A phenylalanine sits on one of the helices of this binding site, in the company of several leucines and acidic side chains. The target is an ArnR1-like winged helix-turn-helix domain-containing protein from a marine sediment metagenome, and the binder is a nanobody. All structures and binding effects here are computed, and none is measured.

Target sequence: MAITDFIREAPPISVDAEDAFVDIFRNKQSITKTDLTRAFIDSTGGGAPIRELDEVVHELIEAGLLRSRSAGSETLYTLTPQGVKLHSLLDS

Starting nanobody: QVQLVESGGGLVRTGGSLRLSCAASGSISGILAAKWYRQAPGLQREWIATITSGRLRKYASSVEGRFTGSRENEETVYLYLNNLEPEDTAVYYCEVHFRDDSPSYWGQGTQVTVSS

In silico complex, binder last:
């Protein structure tokens, strides 16, 4: 088995973006899109592109781990029970 | 009933590579994440990686950059061990967590031995 076979899978999200996800949701299960974006920029020091946040959010929603809901002019993201479990497994 | 099969261990020289696999059959809800651990003789079991059903991955600092995980399908997770050193000699375990409320399951372990 060659190392290159592993590389053919979809590339991983950067370590900075993964760490930001873990940090942001450590003490909350819901967050607005505005606050999530600000927290991501703060947590990564501007070093990870917003595209990676969008990719993580999209992946989690597709997998039923995060849910979005419109609340007026805001979007609210909430971890589902499975999303809380996933977060706990990453943060341990 | 879920059955968990680990494989891929063996004897390799320093600098060598192995691919460990962890396959869970009989699950209805699918794998949410697999956590990999290792235990060297006389030491505590050490967490080394968490591989989720998606692209999120986390690694212990001792293996980051050398070990990488991947998901082959809904039932199988791999851990690629590269640039192995004698200090990586251990029994490697996977603990599989499912999307539903099922308990996690542990494999029996697979031996990795790295010779000088």

Numbering runs sequentially along each chain. That phenylalanine is the target's F21, which meets the nanobody's CDR2 loop, while CDR1 and CDR3 reach the target helix bearing K85. Mutations are always in the binder, and each trial is compared with the baseline, the best design so far.

## Trial 1: D100Q

Q: D100 in CDR3 hydrogen-bonds through its backbone to target K85. Would you expect D100Q to destabilise the complex?

A: Yes, the prediction is a large destabilisation. The binder shifts, Q100 only grazes target E9, and contacts with target F21, E55 and L65 are lost. Glutamine offers the same backbone atoms, so the aspartate may help by shaping the loop.

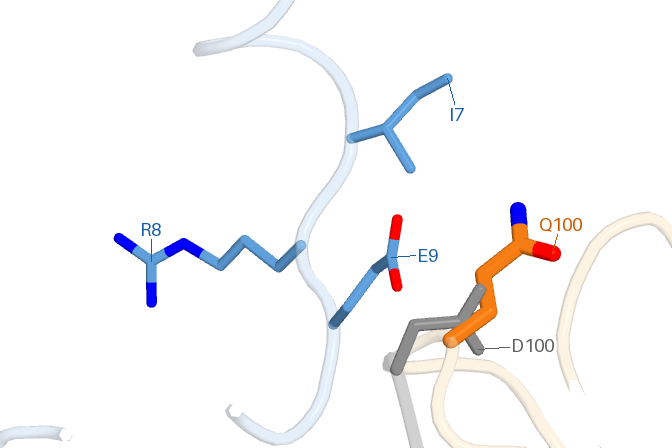
D100Q near target I7, R8 and E9, with the old binder overlaid on the variant's pose; old side chains are gray, new ones orange and target residues blue. Only one of the repeated predictions is pictured each time, with dashes for its possible hydrogen bonds; some don't hold up in repeat predictions, and the text doesn't count them.

## Trial 2: L32N+L56I+H97K

Q: L32 in CDR1 rests against target L65, K85 and L86; L56 in CDR2 against target E18, F21, V56 and L90; and H97 in CDR3 against target L89. I need a binder at least as good as the baseline. Does L32N+L56I+H97K clear that bar?

A: No, it is predicted to fall far short, and it cannot be placed reliably on the target. Polar or charged groups beside the target's leucines may be costly, but no single mutation can be blamed.

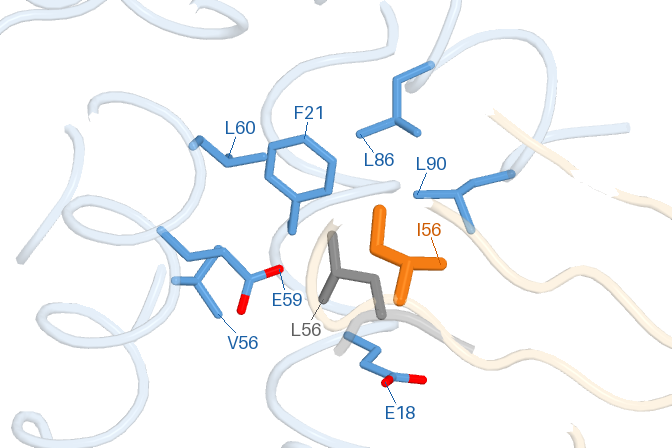
L56I overlaid on the earlier pose, among target F21, V56 and L90.

## Trial 3: T50Q+L56I+S102N

Q: T50 in CDR2 brushes target L89 and L90, L56 lies against target F21 and its neighbours, and S102 in CDR3 skims target K85. True or false: T50Q+L56I+S102N binds less tightly than the baseline.

A: True, predicted binding is far weaker, again with no trustworthy binding position. Sharing L56I with trial 2 makes that mutation a suspect, though it is never tested alone.

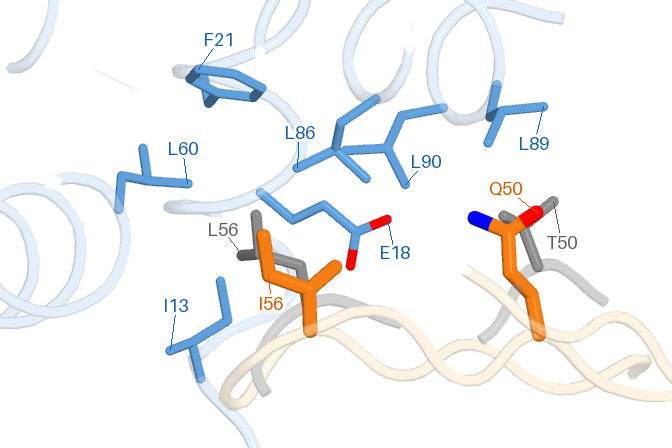
L56I and T50Q with target F21, L86, L89 and L90.

## Trial 4: G54I+R57H+F98L

Q: In CDR2, G54 hardly reaches target E59, and the backbone of R57 hydrogen-bonds to target E18. The backbone of F98 in CDR3 bonds to target K85. Would you expect G54I+R57H+F98L to destabilise the complex?

A: No, the complex is predicted to be stabilised, and this becomes the baseline. H57 and L98 keep the backbone bonds, while I54 meets target L60 and L65. Binder L32 leaves target L65, and binder R55 loses its salt bridge to target E55. Covering leucines with a hydrophobic side chain plausibly helps, but the credit belongs to the set.

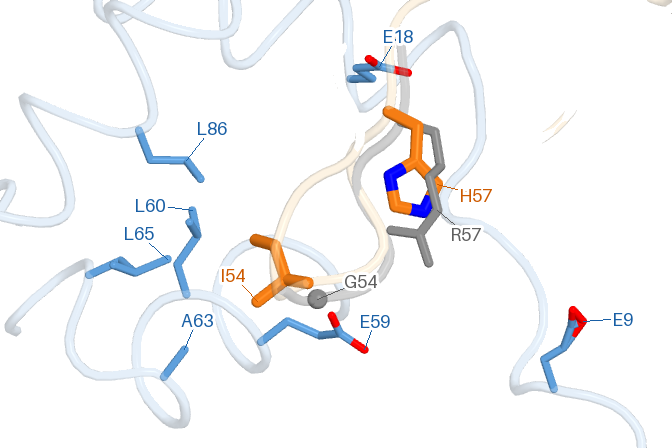
G54I and R57H with target E18, E59, L60 and L65.

## Trial 5: L56V

Q: Binder L56 now contacts target I13, E18, F21, V56 and L90. Does L56V at least match the baseline?

A: Yes, it is predicted to surpass it and is carried forward. The valine keeps target E18, V56 and L90. Binder I54 trades target L65 for E59, and binder R55 regains its salt bridge to target E55. A shorter hydrophobic side chain may let the loop settle more comfortably.

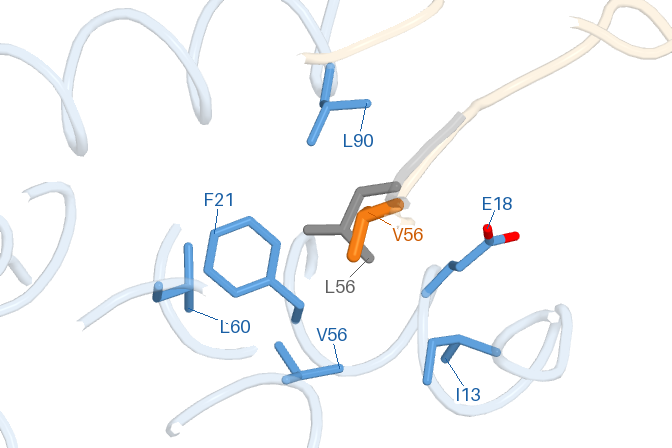
L56V among target I13, E18, F21, V56 and L90.

## Trial 6: R55G

Q: R55 in CDR2 lies along target A10, I13 and E59, forms salt bridges with E55 and E59, and hydrogen-bonds to the backbone of P11. Its own backbone bonds to target E59. True or false: R55G binds less tightly than the baseline.

A: True, the computed loss is large. Glycine makes no lasting contact. Despite some new packing elsewhere, binder V56, H57 and K58 lose their links to target V56, E18 and D19, respectively. An empty, flexible position probably loosens this whole stretch.

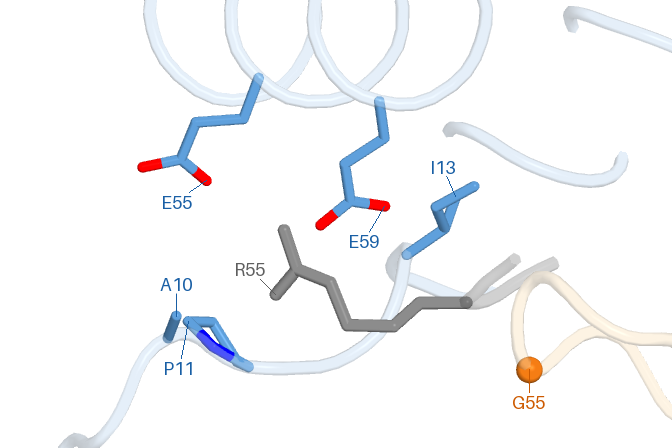
R55G beside target A10, P11, I13, E55 and E59.

## Trial 7: R55V

Q: The baseline still has R55, lying against target I13 and salt-bridged to target E55 and E59. Would you expect R55V to destabilise the complex?

A: No, the predicted complex is more stable, and V55 joins the baseline. It nestles against target I13, V56 and E59 and keeps the backbone bond to E59. Binder L32, I54 and V56 gain target L65, L86 and F21, respectively. Compact nonpolar packing seems worth more here than exposed salt bridges, which must compete with water.

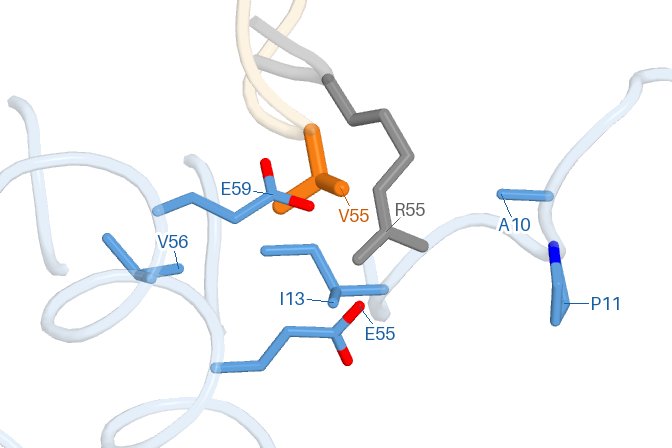
R55V beside target I13, E55, V56 and E59.

## Trial 8: T50L+T52L+S53A

Q: In CDR2, T50 brushes target L89 and L90, T52 sits against target L86 and L90, and S53 skims target L65 and L86. Is T50L+T52L+S53A at least as good as the baseline?

A: No, it falls far short in the prediction. The new leucines reach the same partners as the threonines, and A53 has no stable contact. The binder moves, losing its hydrogen bond from K35 to target S92 and packing against target E59 and L65. The added bulk may push it out of place.

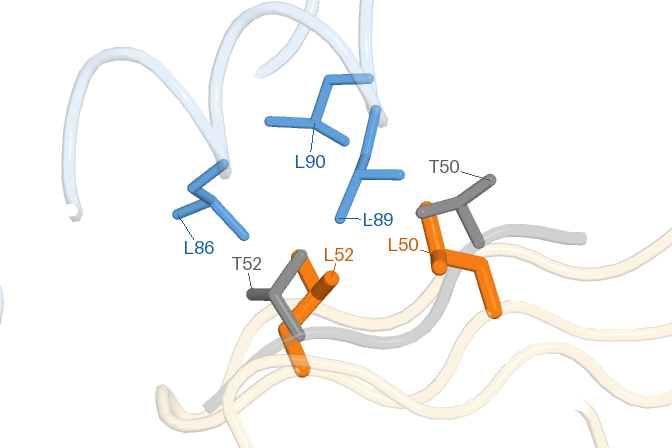
T52L and T50L facing target L86, L89 and L90.

## Trial 9: R99M

Q: R99 in CDR3 hydrogen-bonds to the backbone of target A63 and leans on target Q82. True or false: R99M binds less tightly than the baseline.

A: False; predicted binding is roughly equal, and the baseline stands. Methionine keeps target Q82 and adds L65, so nonpolar contact may offset the lost hydrogen bond.

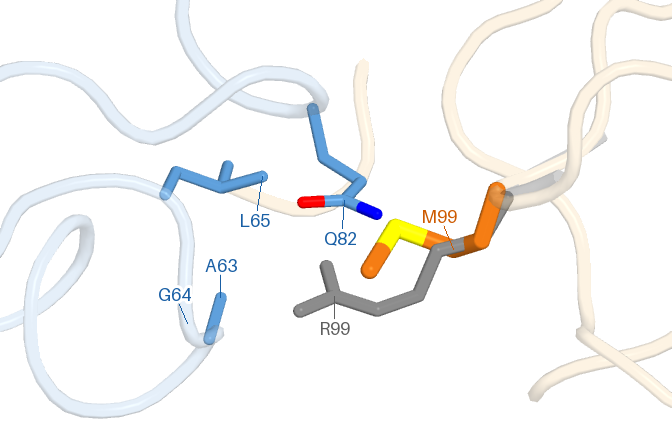
R99M near target A63, G64, L65 and Q82.

## Trial 10: H57Y

Q: H57 hydrogen-bonds through its backbone to target E18. Would you expect H57Y to destabilise the complex?

A: Yes, the modelled complex is much less stable. Tyrosine keeps that bond and even adds contact with target P11, so the contacts do not explain the loss.

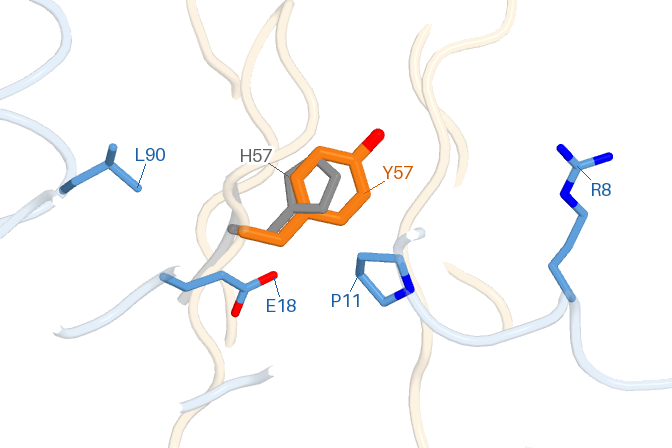
H57Y near target R8, P11 and E18.

## Trial 11: S53I

Q: S53 only skims target L65 and L86. I need to match the baseline or beat it. Does S53I qualify?

A: Yes, it is predicted to match it, though it is not carried forward. Isoleucine only grazes target A63, L65 and L86, probably burying too little surface to matter.

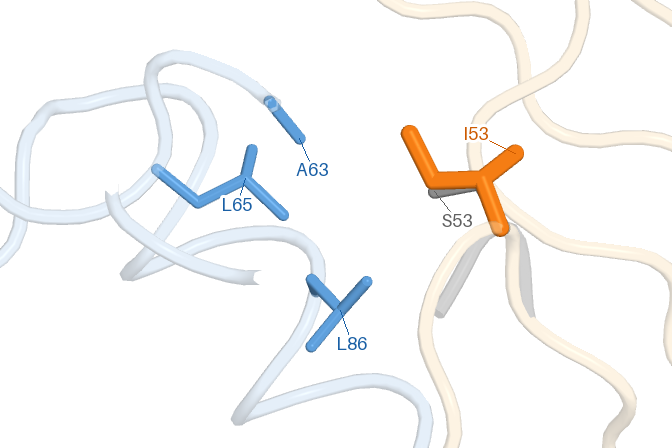
S53I near target A63, L65 and L86.

## Trial 12: I54L+R99Y+S102D

Q: I54 contacts target E59, L60 and L86; R99 engages target A63 and Q82; and S102 brushes target K85. True or false: I54L+R99Y+S102D binds less tightly than the baseline.

A: True, predicted binding drops sharply. L54 keeps its partners and adds target L65, Y99 retains only target Q82, and D102 makes no lasting contact. The backbone bond to target K85 passes from binder D100 to D101. A rearranged CDR3 may be responsible, but the mutations are not separated.

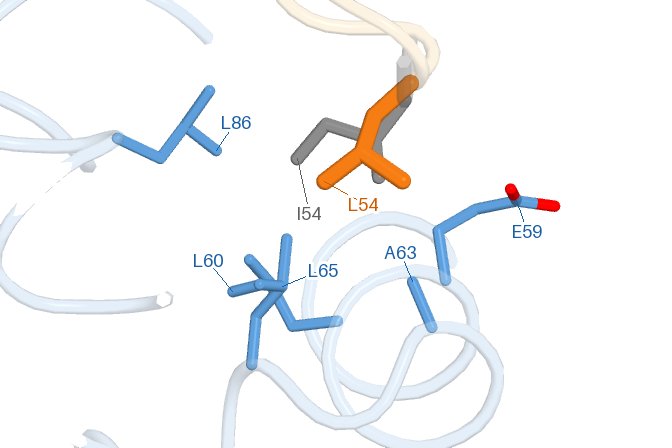
I54L among target E59, L60, L65 and L86.

## Trial 13: T50L

Q: T50 lies just within reach of target L89 and L90. Would you expect T50L alone to destabilise the complex?

A: Yes, the predicted destabilisation is large. L50 does press against both leucines, but binder K35 loses target S92 and binder V56 loses target F21. The larger side chain probably acts as a wedge, which could also account for trial 8.

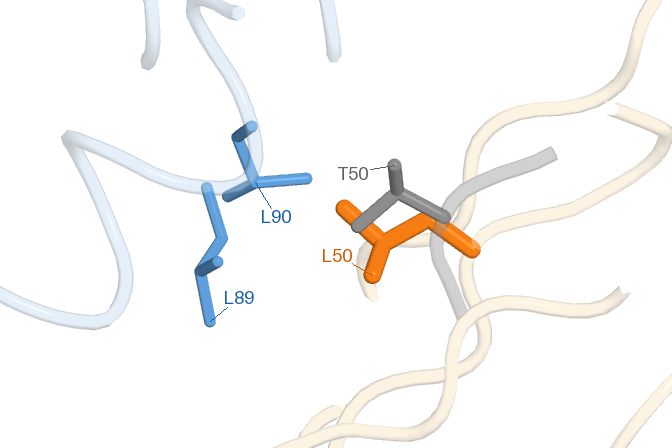
T50L facing target L89 and L90.

## Trial 14: H57R

Q: H57 holds its backbone bond to target E18. Does H57R, which restores the starting residue, at least equal the baseline?

A: No, it is predicted to fall far below it. The binder shifts and R57 merely brushes target E18. Binder K35 gains target L89, but binder I54 loses target E59, and binder V56 loses target F21 and V56. Arginine made the backbone bond in the starting design, so the remodelled loop may depend on the more compact histidine.

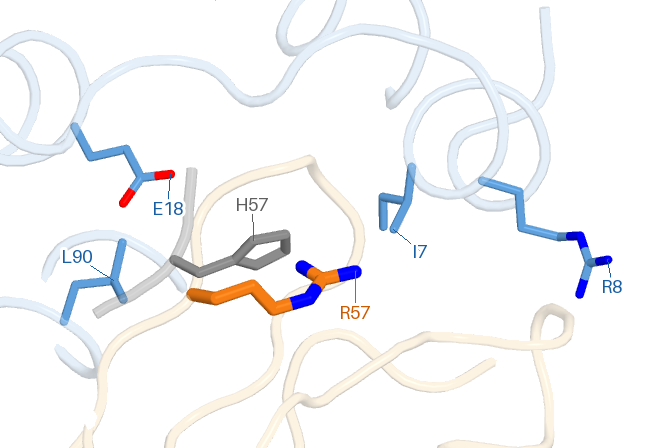
H57R near target I7, R8 and E18.

## Trial 15: V55A

Q: V55 fits against target I13, V56 and E59, with a backbone bond to E59. True or false: V55A binds less tightly than the baseline.

A: True, predicted binding is weaker. Alanine only grazes target I13, E18 and E59, and binder V56 loses target F21. Like glycine, it seems too small to fill the space and steady the loop.

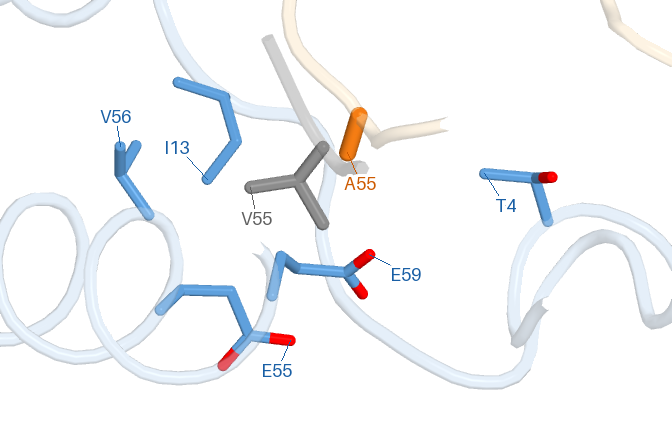
V55A beside target I13, E55, V56 and E59.

## Trial 16: Y59F

Q: Binder Y59 in CDR2 makes no lasting contact with the target. Would you expect Y59F to destabilise the complex?

A: No, computed stability stays about the same, and the baseline is kept. F59 also stays clear, although binder framework residue Y80 picks up target R8. The hydroxyl appears dispensable.

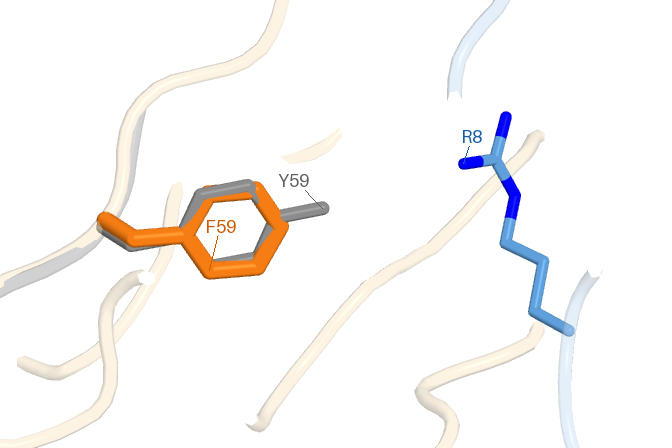
Y59F with target R8.

## Trial 17: Y59W

Q: The baseline retains Y59, away from the target. Does Y59W do at least as well?

A: Yes, it is predicted to draw level, leaving the baseline unchanged. Tryptophan finds no stable partner either, suggesting that ring size matters little here.

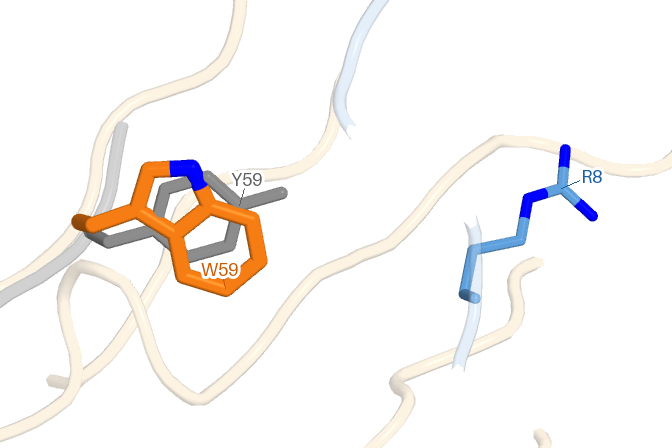
Y59W with target R8.

## Trial 18: T50W+H57K+H97W

Q: T50 brushes target L89 and L90, H57 bonds to target E18, and H97 rests on target L89. True or false: T50W+H57K+H97W binds less tightly than the baseline.

A: True, predicted binding is far weaker. Both tryptophans meet target L89, W97 also reaches target K85, and K57 forms a salt bridge with target E9 in place of the E18 bond. The binder shifts, and its L32, K35 and T52 lose target L65, S92 and L90, respectively. Crowding around L89 is plausible, but no mutation is isolated.

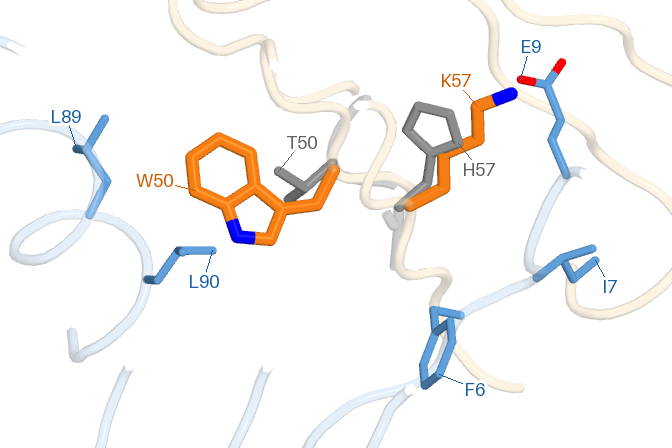
H57K and T50W near target E9, L89 and L90, with the old binder overlaid on the variant's pose.

## The overall best design

The best design comes from trial 7 and carries G54I+R55V+L56V+R57H+F98L. It is predicted to bind far better than the start, with a confidently modelled interface.

Final nanobody: QVQLVESGGGLVRTGGSLRLSCAASGSISGILAAKWYRQAPGLQREWIATITSIVVHKYASSVEGRFTGSRENEETVYLYLNNLEPEDTAVYYCEVHLRDDSPSYWGQGTQVTVSS

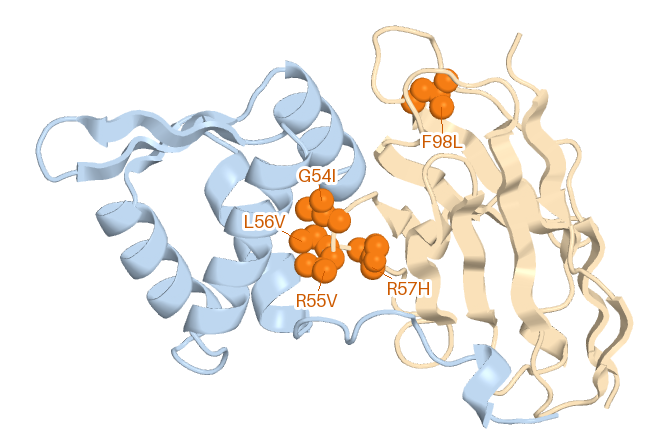
The final complex, with the target pale blue, the binder pale orange and side chains that differ from the start as orange spheres.

## What this target wants

The predictions favor a compact hydrophobic run in CDR2. Binder I54 covers target L60 and L86, though its contribution is not isolated. Valine at binder position 55, against target I13, V56 and E59, beats arginine, alanine and glycine. Valine at binder position 56, against target F21, V56 and L90, beats leucine. At position 57, histidine beats arginine and tyrosine, with its backbone bonded to target E18.

Around this core, binder L32, T52 and H97 cover the target's leucines, K35 and K58 reach target S92 and D19, and framework S17 and Y80 meet target F6. The CDR3 backbone holds target K85, with aspartate favored over glutamine at position 100. Binder positions 53, 59 and 99 tolerate the single mutations tried, without gain.

The predictions argue against enlarging binder T50 or shrinking V55. They also caution against judging a mutation by its own new contacts, since a side chain can gain a partner while the rest of the interface loses its fit.